User: I'm looking at a CYTH domain-containing protein from Sphingomonadales and a 64-residue minibinder modelled against it. What kind of surface does the binder cover? These are the sequences I'm starting from.
Target sequence: MVNRGLDTELGDPKYARPELERRWLVDQADRPNLEGLDFTLIEDRYIEGTRMRLRRMTRRGETALKLTKKYETERPETRPIVTAYLTEAEHALLASLPAFAMRKRRFHLPVDGRYWSLDLFEGPLARLELVEAEAADEAALDALVPPAWATKEVTHDPRYQCGSLAQTLSIPE
Starting binder: MKKMTIEQEEKYFAIFIQLVRLIVETKDKKKAKRYYKLIKKILKAMYEGDVEEAEKIVEEVKND

Co-folded model of the target and the binder:
């Protein structure tokens, strides 16, 4: 299953499996034309003094609200994440906490038999585009072949972590 | 910075979410203010790796 729509499930916090993901910068001249394509609007708040991200996702009038925290482990490549899905009231309470905000549009693009997430950042980061994919296990992650229009891999560059980008509001050189 | 175990982090995250839900659900303004103060305290303890303080908050929530 390559891509899912928005998740509107409400419930108690649950353990997600480890996040296995790789990301690349994009040659914007060569990537597909996005005009008229559907996208998910992502509005993130990285809560100050925490490692938590509050996320609102909107697509085709549907909204999903979640809080995610990443945990430190001795194996950073398999870092556990946990997600709690929220009501609007819970999101509103959490949105009152001081945070670094960012906004992006996420396009799900089929390339070579799999889907890729292409993120176009907005506001101060508006010239940044990143393409990413998840994999089910480490072998599949290592075997990912990015789109031809992907350029430098930035998976392990902390300057391109979205929490860092939201705090600096500056595209790394 | 002190390290928490994964199990501790998960427990404290769950208590944090429980506090958020208690605020949203309660009609008692005094309880809501108390839960909000506990939210600030548990977030600080989690960020600093202060297990002793986090455990005190866990017990306070369980006994409330």
């Amino acid at each position: 299953m390559v891509n899912r729509g928005l998740d509107t499930e409400l419930g108690d916090p649950k353990y997600a499996r480890p996040e296995l993901e790789r990301r690349w910068l994009v040659d914007q001249a060569d990537r597909p034309n996005l005009e008229g394509l559907d996208f998910t609007l992502i509005e993130d708040r990285y809560i100050e003094g925490t490692r938590m991200r509050l996320r609102r996702m909107t697509r085709r009038g549907e909204t999903a609200l979640k809080l995610t925290k990443k945990y430190e482990t001795e194996r950073p490549e398999t870092r556990p994440i946990v997600t709690a899905y929220l009501t609007e009231a819970e999101h509103a309470l959490l949105a009152s906490l001081p945070a670094f905000a960012m906004r992006k549009r996420r396009f799900h693009l089929p390339v070579d038999g799999r889907y890729w997430s292409l993120d176009l950042f907005e506001g101060p980061l508006a010239r940044l585009e990143l393409v990413e994919a998840e994999a089910a296990d480490e072998a599949a992650l290592d075997a990912l072949v990015p789109p031809a229009w992907a350029t430098k891999e930035v998976t392990h560059d902390p300057r391109y972590q979205c929490g860092s980008l939201a705090q600096t509001l500056s595209i790394p050189e | 910075m002190k390290k928490m175990t994964i199990e501790q982090e998960e427990k404290y995250f769950a208590i944090f979410i429980q506090l958020v839900r208690l605020i949203v659900e309660t009609k008692d303004k005094k309880k809501a203010k108390r839960y909000y103060k506990l939210i600030k305290k548990i977030l600080k303890a989690m960020y600093e790796g202060d297990v002793e303080e986090a455990e005190k908050i866990v017990e306070e929530v369980k006994n409330d």

Reply: It covers a greasy patch with a charged rim. On the target, M52, L67, V82 and A84 lie on strands, and L93 and L94 on a helix. Around them sit loop residues such as P13, Y15 and T50, and charged ones: D12, R51, K69 and E90. The binder lays two helices across this. From helix 1, F13, F16, I17 and V20 cover the greasy part, E9 forms salt bridges with the target's R51 and K69, and R21 does so with D12 and E90. From helix 2, L43, M46 and Y47 reach the strand and loop around G49, T50 and M52. Everything here is computed: a structure prediction model supplies the poses, and its interface score, not a lab measurement, decides whether a mutant counts as better or worse.

User: Let me start in the middle of helix 1. What does the F16Y mutant do, where the swap keeps the ring and adds a hydroxyl?

Reply: Computed binding goes down by a large margin, so the parent stays as it is. In the parent, F16 packs against the target's M52, L67 and L94. With Y16 the model no longer settles on a placement it trusts, so there are no new contacts to read. A likely reason is polarity: the added hydroxyl suits these nonpolar neighbors poorly.

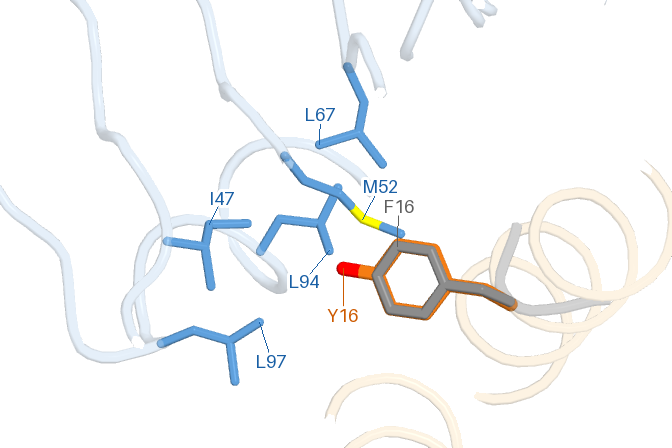
F16Y, with the old side chain in gray, the new one in orange and target residues, including M52, L67 and L94, in blue. Dashes in these pictures mark polar contacts in a single prediction; the text goes by what most predictions agree on, which may be fewer bonds.

User: Now helix 2. What about Y47K, an aromatic side chain exchanged for a flexible, positively charged one?

Reply: The calculation disfavors it, and the parent is kept. Y47 rests on the target's G49 and T50, while K47 keeps only G49. Elsewhere, the binder's I6 picks up Y71 and its F13 loses A84. Losing the flat aromatic surface probably matters here, since lysine's charge finds no partner in the predicted contacts.

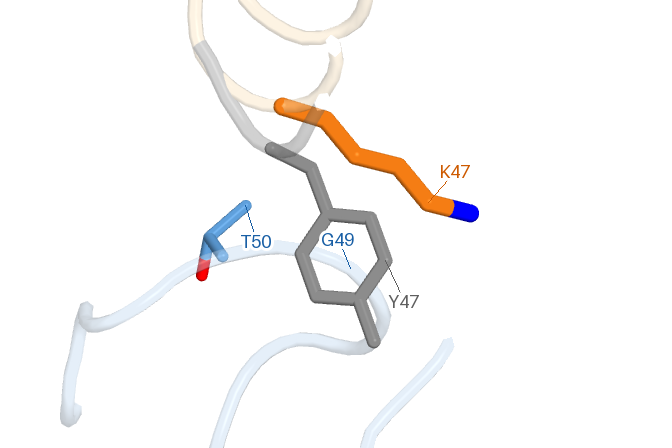
Y47K beside target residues G49 and T50.

User: A little earlier on helix 2 is L43. What does the L43Y swap do, with a larger, aromatic side chain?

Reply: It brings a large predicted loss, and L43 remains in the parent. The leucine touches the target's T50 and M52; the tyrosine holds on to T50 but not M52. The neighboring M46 also loses its contacts with M52 and K69. Tyrosine is perhaps too big or too polar to sit here without disturbing what surrounds it.

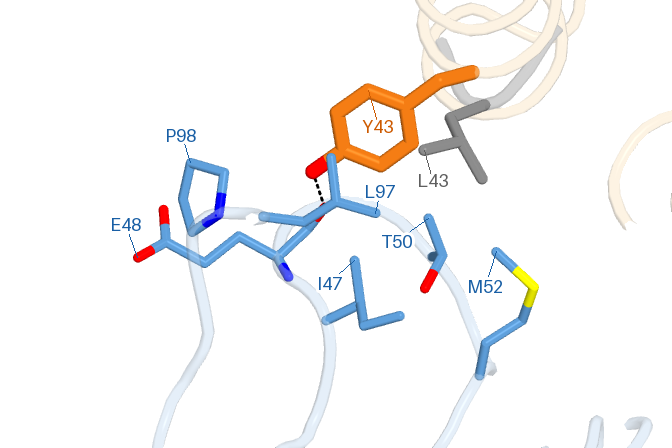
L43Y near target residues T50, M52 and L97.

User: Back to helix 1, close to its start. How does E10L fare, trading a negative charge for a greasy side chain?

Reply: Computed binding goes down, though not drastically, and the parent keeps E10. The contacts don't explain this one. E10 packs on the target's Y15, whereas L10 gives that up and touches G11, P13, A16, Y71 and V82 instead. On paper that looks like a richer set of neighbors, yet the prediction is worse. It is a useful warning that more contact need not mean a better score.

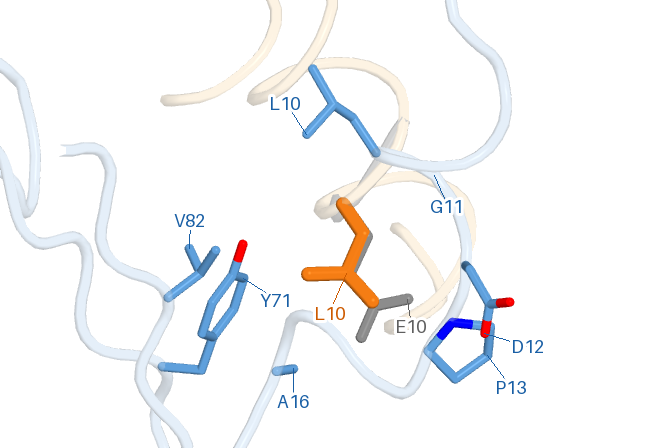
E10L, with the old binder laid onto the new pose, near target residues P13, A16, Y71 and V82.

User: Next door is E9. What happens in the E9F mutant, where the charge gives way to an aromatic ring?

Reply: A large predicted loss, so E9 stays. In the parent this glutamate pairs with two positive target residues, R51 and K69, and also lies against Y71. With F9 the model finds no pose it can stand behind. The simplest inference is that phenylalanine, having no charge, cannot replace those salt bridges.

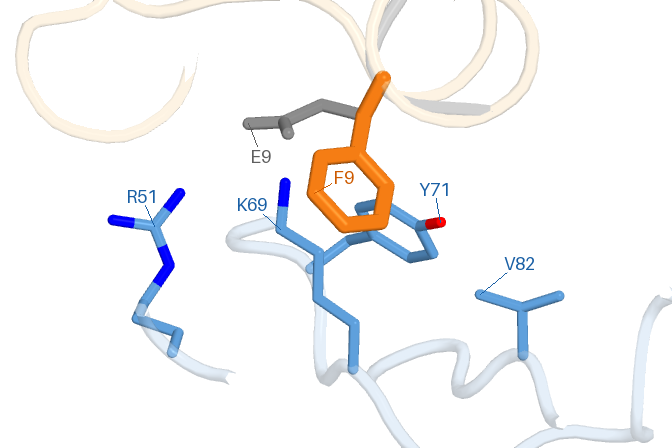
E9F, laid onto the earlier design's pose, near target residues R51, K69 and Y71.

User: Q18 is further along the same helix. What does Q18R do, adding a positive charge there?

Reply: Essentially nothing: the computed result is level with the parent, which is left unchanged. Q18 has no steady contact with the target, and R18 makes only a faint one with the target's L6. A position this far out of the interface seems to have little influence either way.

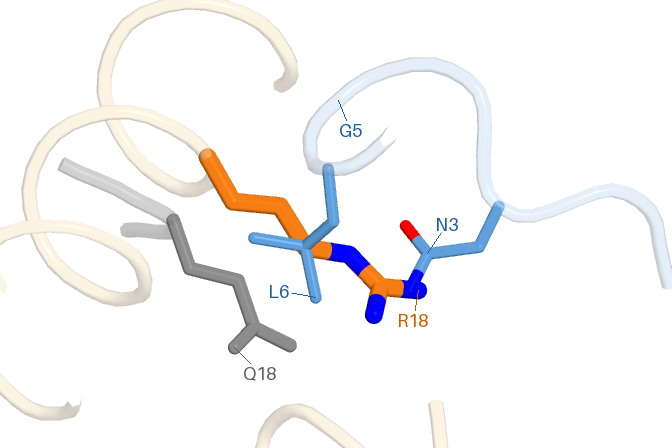
Q18R near target residues N3, G5 and L6.

User: Let me return to position 43. If tyrosine is a poor fit, what about L43Q, which is closer to leucine in size but polar?

Reply: This swap is strongly disfavored as well, and the parent still carries L43. The leucine's packing on the target's T50 and M52 is not replaced by anything readable, because the predicted pose loses its confidence. Since glutamine is similar in size, polarity is the likelier problem beside M52.

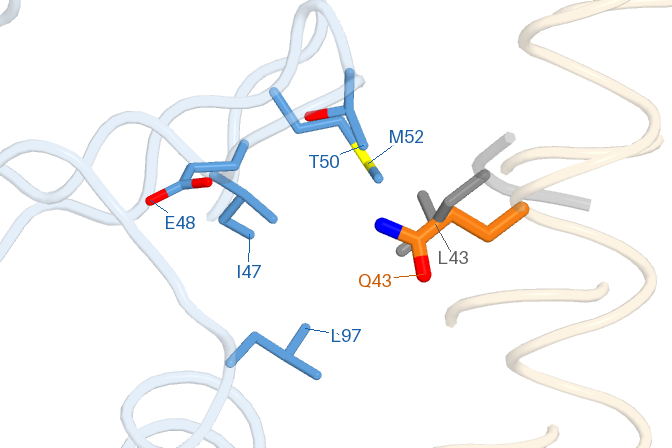
L43Q near target residues T50, M52 and L97.

User: And E9 again, this time as E9K, which reverses the charge instead of removing it?

Reply: Computed binding drops sharply, and the glutamate is retained. K9 still lies against the target's Y71, but both salt bridges, to R51 and K69, are gone. A positive side chain facing two positive residues would be expected to repel them. Together with E9F, this suggests that the negative charge is what the site needs at position 9.

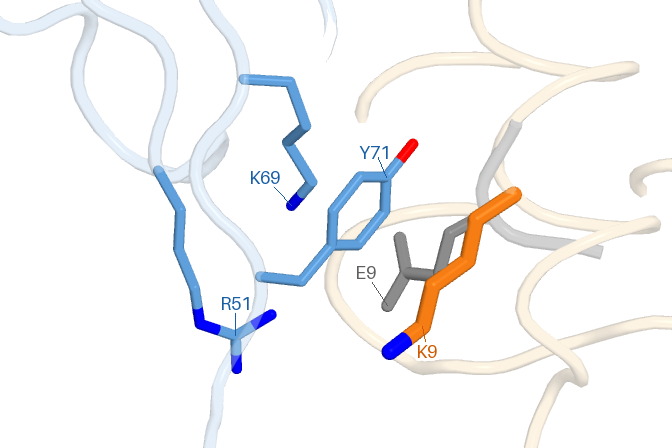
E9K near target residues R51, K69 and Y71.

User: One more at position 43: L43V, still greasy but shorter?

Reply: Another large predicted loss; the parent does not change. V43 makes only weak contact with the target's G49, T50 and M52, and the binder's M46 lets go of M52. Valine is nonpolar, so the likely fault is size: it does not fill the space that leucine does. Of the side chains tried here, none matches leucine's combination of length and greasiness.

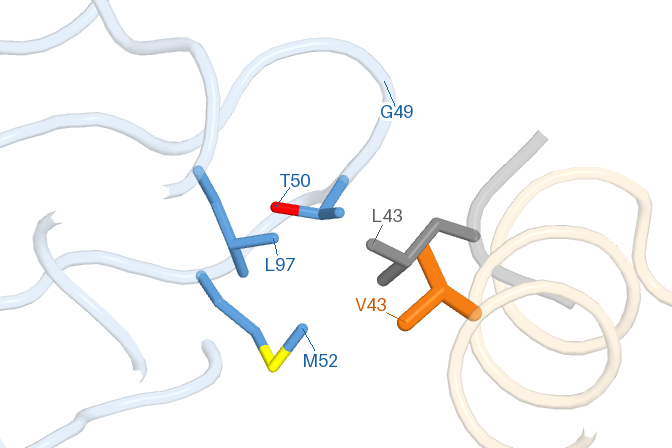
L43V near target residues G49, T50 and M52.

User: F13 sits on helix 1, one turn before F16. What does the F13Y swap do?

Reply: It is a predicted loss, plain but not among the largest, and F13 stays. The phenylalanine is wrapped by the target's P13, M52, L67, K69, V82 and A84. Y13 keeps only M52 and K69, the whole pose shifts, and the binder's E9 now packs on K69. As with F16Y, a hydroxyl placed among mostly nonpolar neighbors is a reasonable suspect.

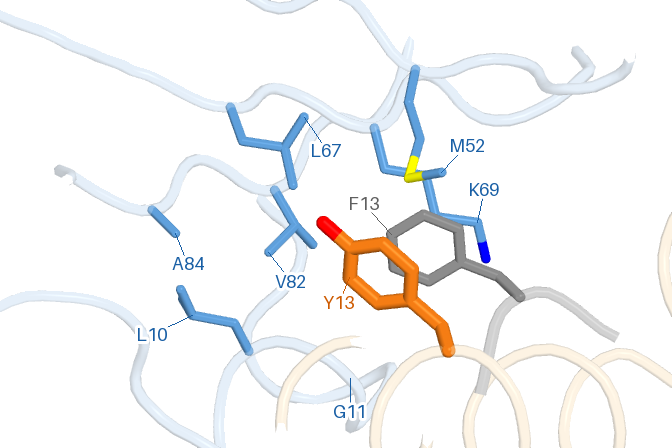
F13Y near target residues M52, L67, K69, V82 and A84.

User: Toward the far end of helix 1 is I23. How about I23Y, a branched greasy side chain replaced by a larger aromatic one?

Reply: Computed binding goes up, so I23Y is carried forward and becomes part of the parent. Both I23 and Y23 pack on the target's L93, so the direct contact has the same partner. Around it, the binder's K40 now touches L97 and M46 gains a backbone H-bond to R51, while V20 loses L94. The broader aromatic ring may cover L93 better, but the changes elsewhere could contribute too.

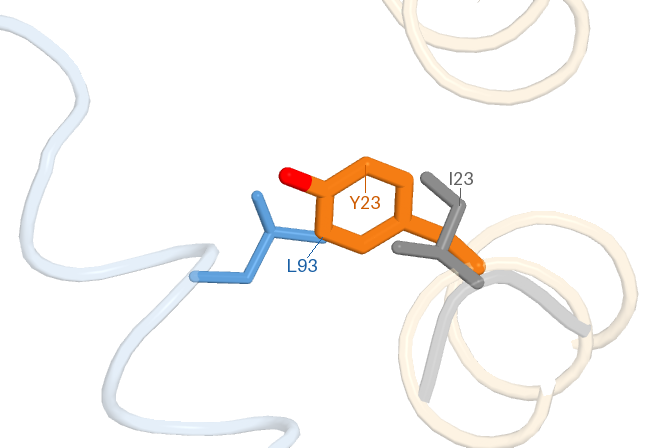
I23Y, with the old binder laid onto the new pose, at target residue L93.

User: With Y23 in the parent, what does E48N do near the end of helix 2, where a charge is removed?

Reply: The prediction barely moves, and the parent keeps E48. Neither the glutamate nor the asparagine has a steady contact with the target. The binder's L43 does register packing on T50, but that alone brings no visible benefit. The charge at position 48 appears to matter little to this interface.

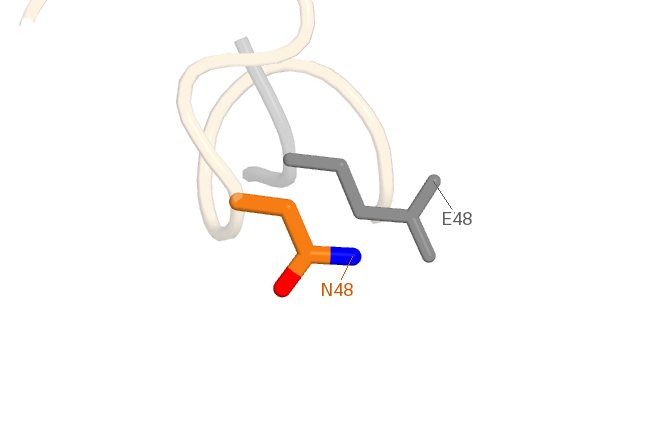
E48N, with no target residue close enough to be drawn.

User: V20 is in the middle of helix 1. What does V20I do, given that it adds just one carbon?

Reply: It causes a large predicted loss, and the valine stays. V20 packs on the target's E90 and L93; I20 keeps both and adds L94, and L43 gains T50. Against that, the binder's R21 loses an H-bond to the backbone of the target's Y85. The extra bulk may push the neighboring arginine out of place, though the contacts alone don't prove it.

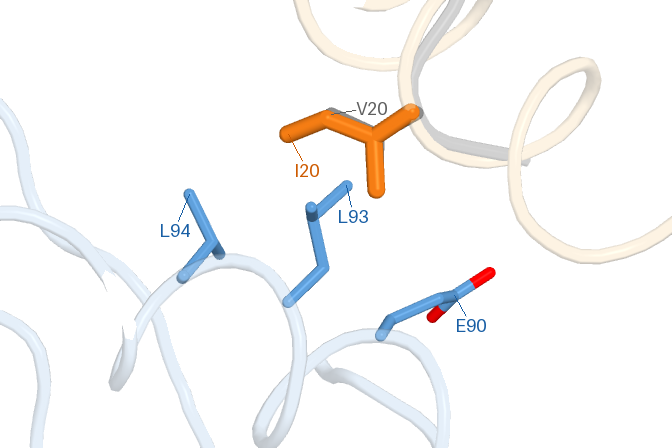
V20I near target residues E90, L93 and L94.

User: Back to position 13. Does F13V fare any differently, with a smaller side chain and no hydroxyl?

Reply: It fares badly: the calculation disfavors it by a wide margin, and F13 is kept. The contacts with the target's P13, M52, L67, K69, V82 and A84 have no dependable replacement, as the model cannot place this mutant with confidence. Valine is nonpolar but much smaller, so it probably leaves this pocket underfilled. Taken with F13Y, the site seems to want a side chain that is both large and free of polar groups.

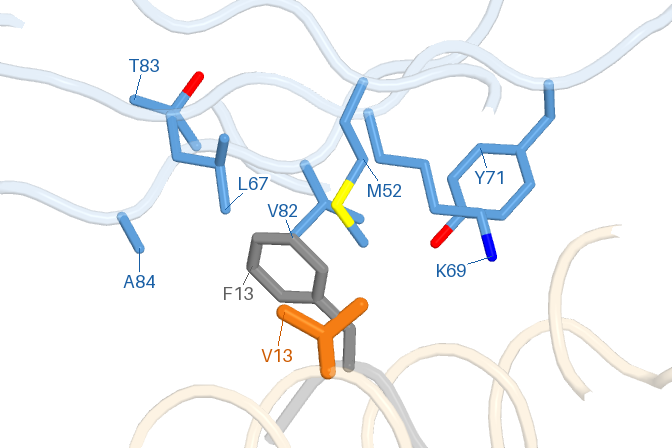
F13V near target residues M52, L67, K69, V82 and A84.

User: Right beside it is A14. What about A14G, which removes the side chain's only carbon?

Reply: A predicted loss of ordinary size, so the alanine remains. A14 makes only slight contact with the target's P13, and G14 makes equally slight contact with L6 and L10. L43 again gains T50, without any apparent help. These contacts are too thin to explain the drop, and the cause stays open.

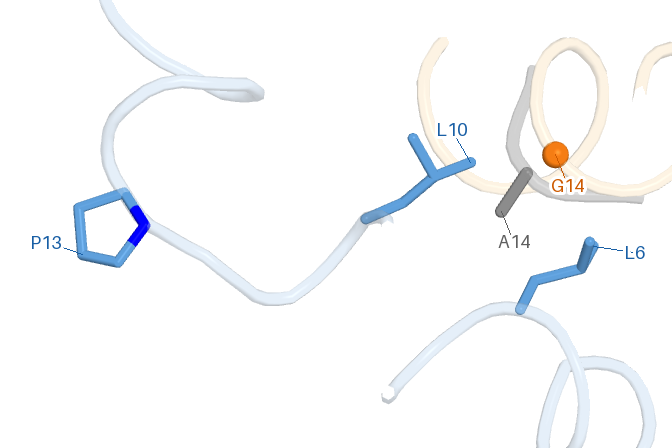
A14G near target residues L6, L10 and P13.

User: Now the loop after helix 2. What does G49Y do, putting a large aromatic side chain where there is none?

Reply: This swap is favored by the calculation and joins the parent alongside I23Y. G49 has no steady contact with the target, whereas Y49 packs on the target's R51 and forms an H-bond with it. The binder's Y47 also packs on R51 and adds a backbone H-bond to it. An aromatic ring with a hydroxyl can plausibly offer arginine both a flat surface and a polar partner.

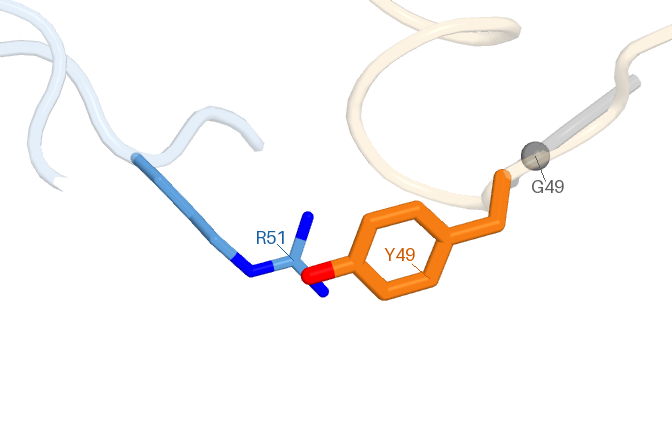
G49Y at target residue R51.

User: So which design comes out on top, and how far is it from the start?

Reply: The best design is the starting binder with I23Y/G49Y, and its predicted gain over the start is large. The model is confident in its interface. F13 and F16 still fill the greasy center, E9 keeps its salt bridge with the target's K69, and R21 keeps those with D12 and E90. Y23 covers L93, while Y47 and Y49 both engage R51.
Final binder: MKKMTIEQEEKYFAIFIQLVRLYVETKDKKKAKRYYKLIKKILKAMYEYDVEEAEKIVEEVKND

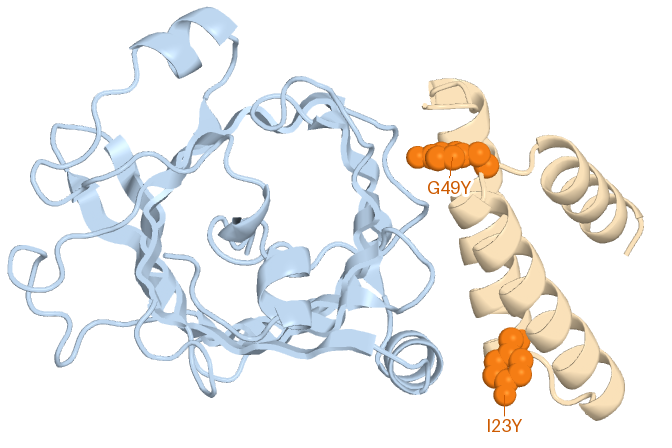
The whole final complex, with the target in pale blue, the binder in pale orange and the side chains changed by I23Y and G49Y as orange spheres.

User: What should I take from this about binding this target?

Reply: The predictions favor a nonpolar center with well-placed charges and aromatic rings around it. At positions 13 and 16, facing the target's M52 and L67, keep phenylalanine: a hydroxyl hurts at both, and shrinking to valine hurts at 13. Position 43, beside T50 and M52, wants leucine; larger, polar and shorter replacements all do much worse. Position 20 is best left as valine, since even one extra carbon is costly.

At the rim, position 9 needs a negative charge to face K69 and R51, so avoid neutral or positive side chains there. R21 pairs with D12 and E90 and looks valuable, but no swap tests it directly. Aromatic side chains are favored at 23 over L93, at 47 by G49 and T50, and at 49 against R51. For I23Y and G49Y, contacts elsewhere change as well, so the new side chain may not deserve all the credit.

Keep E10 and A14 too, although the contacts don't show why they matter. Positions 18 and 48 tolerate the changes tried, so they offer freedom but little predicted gain. Above all, don't judge a swap by how much it touches: E10L and V20I both pick up new neighbors and still lose. Whether any of these designs truly binds remains unknown until it is measured.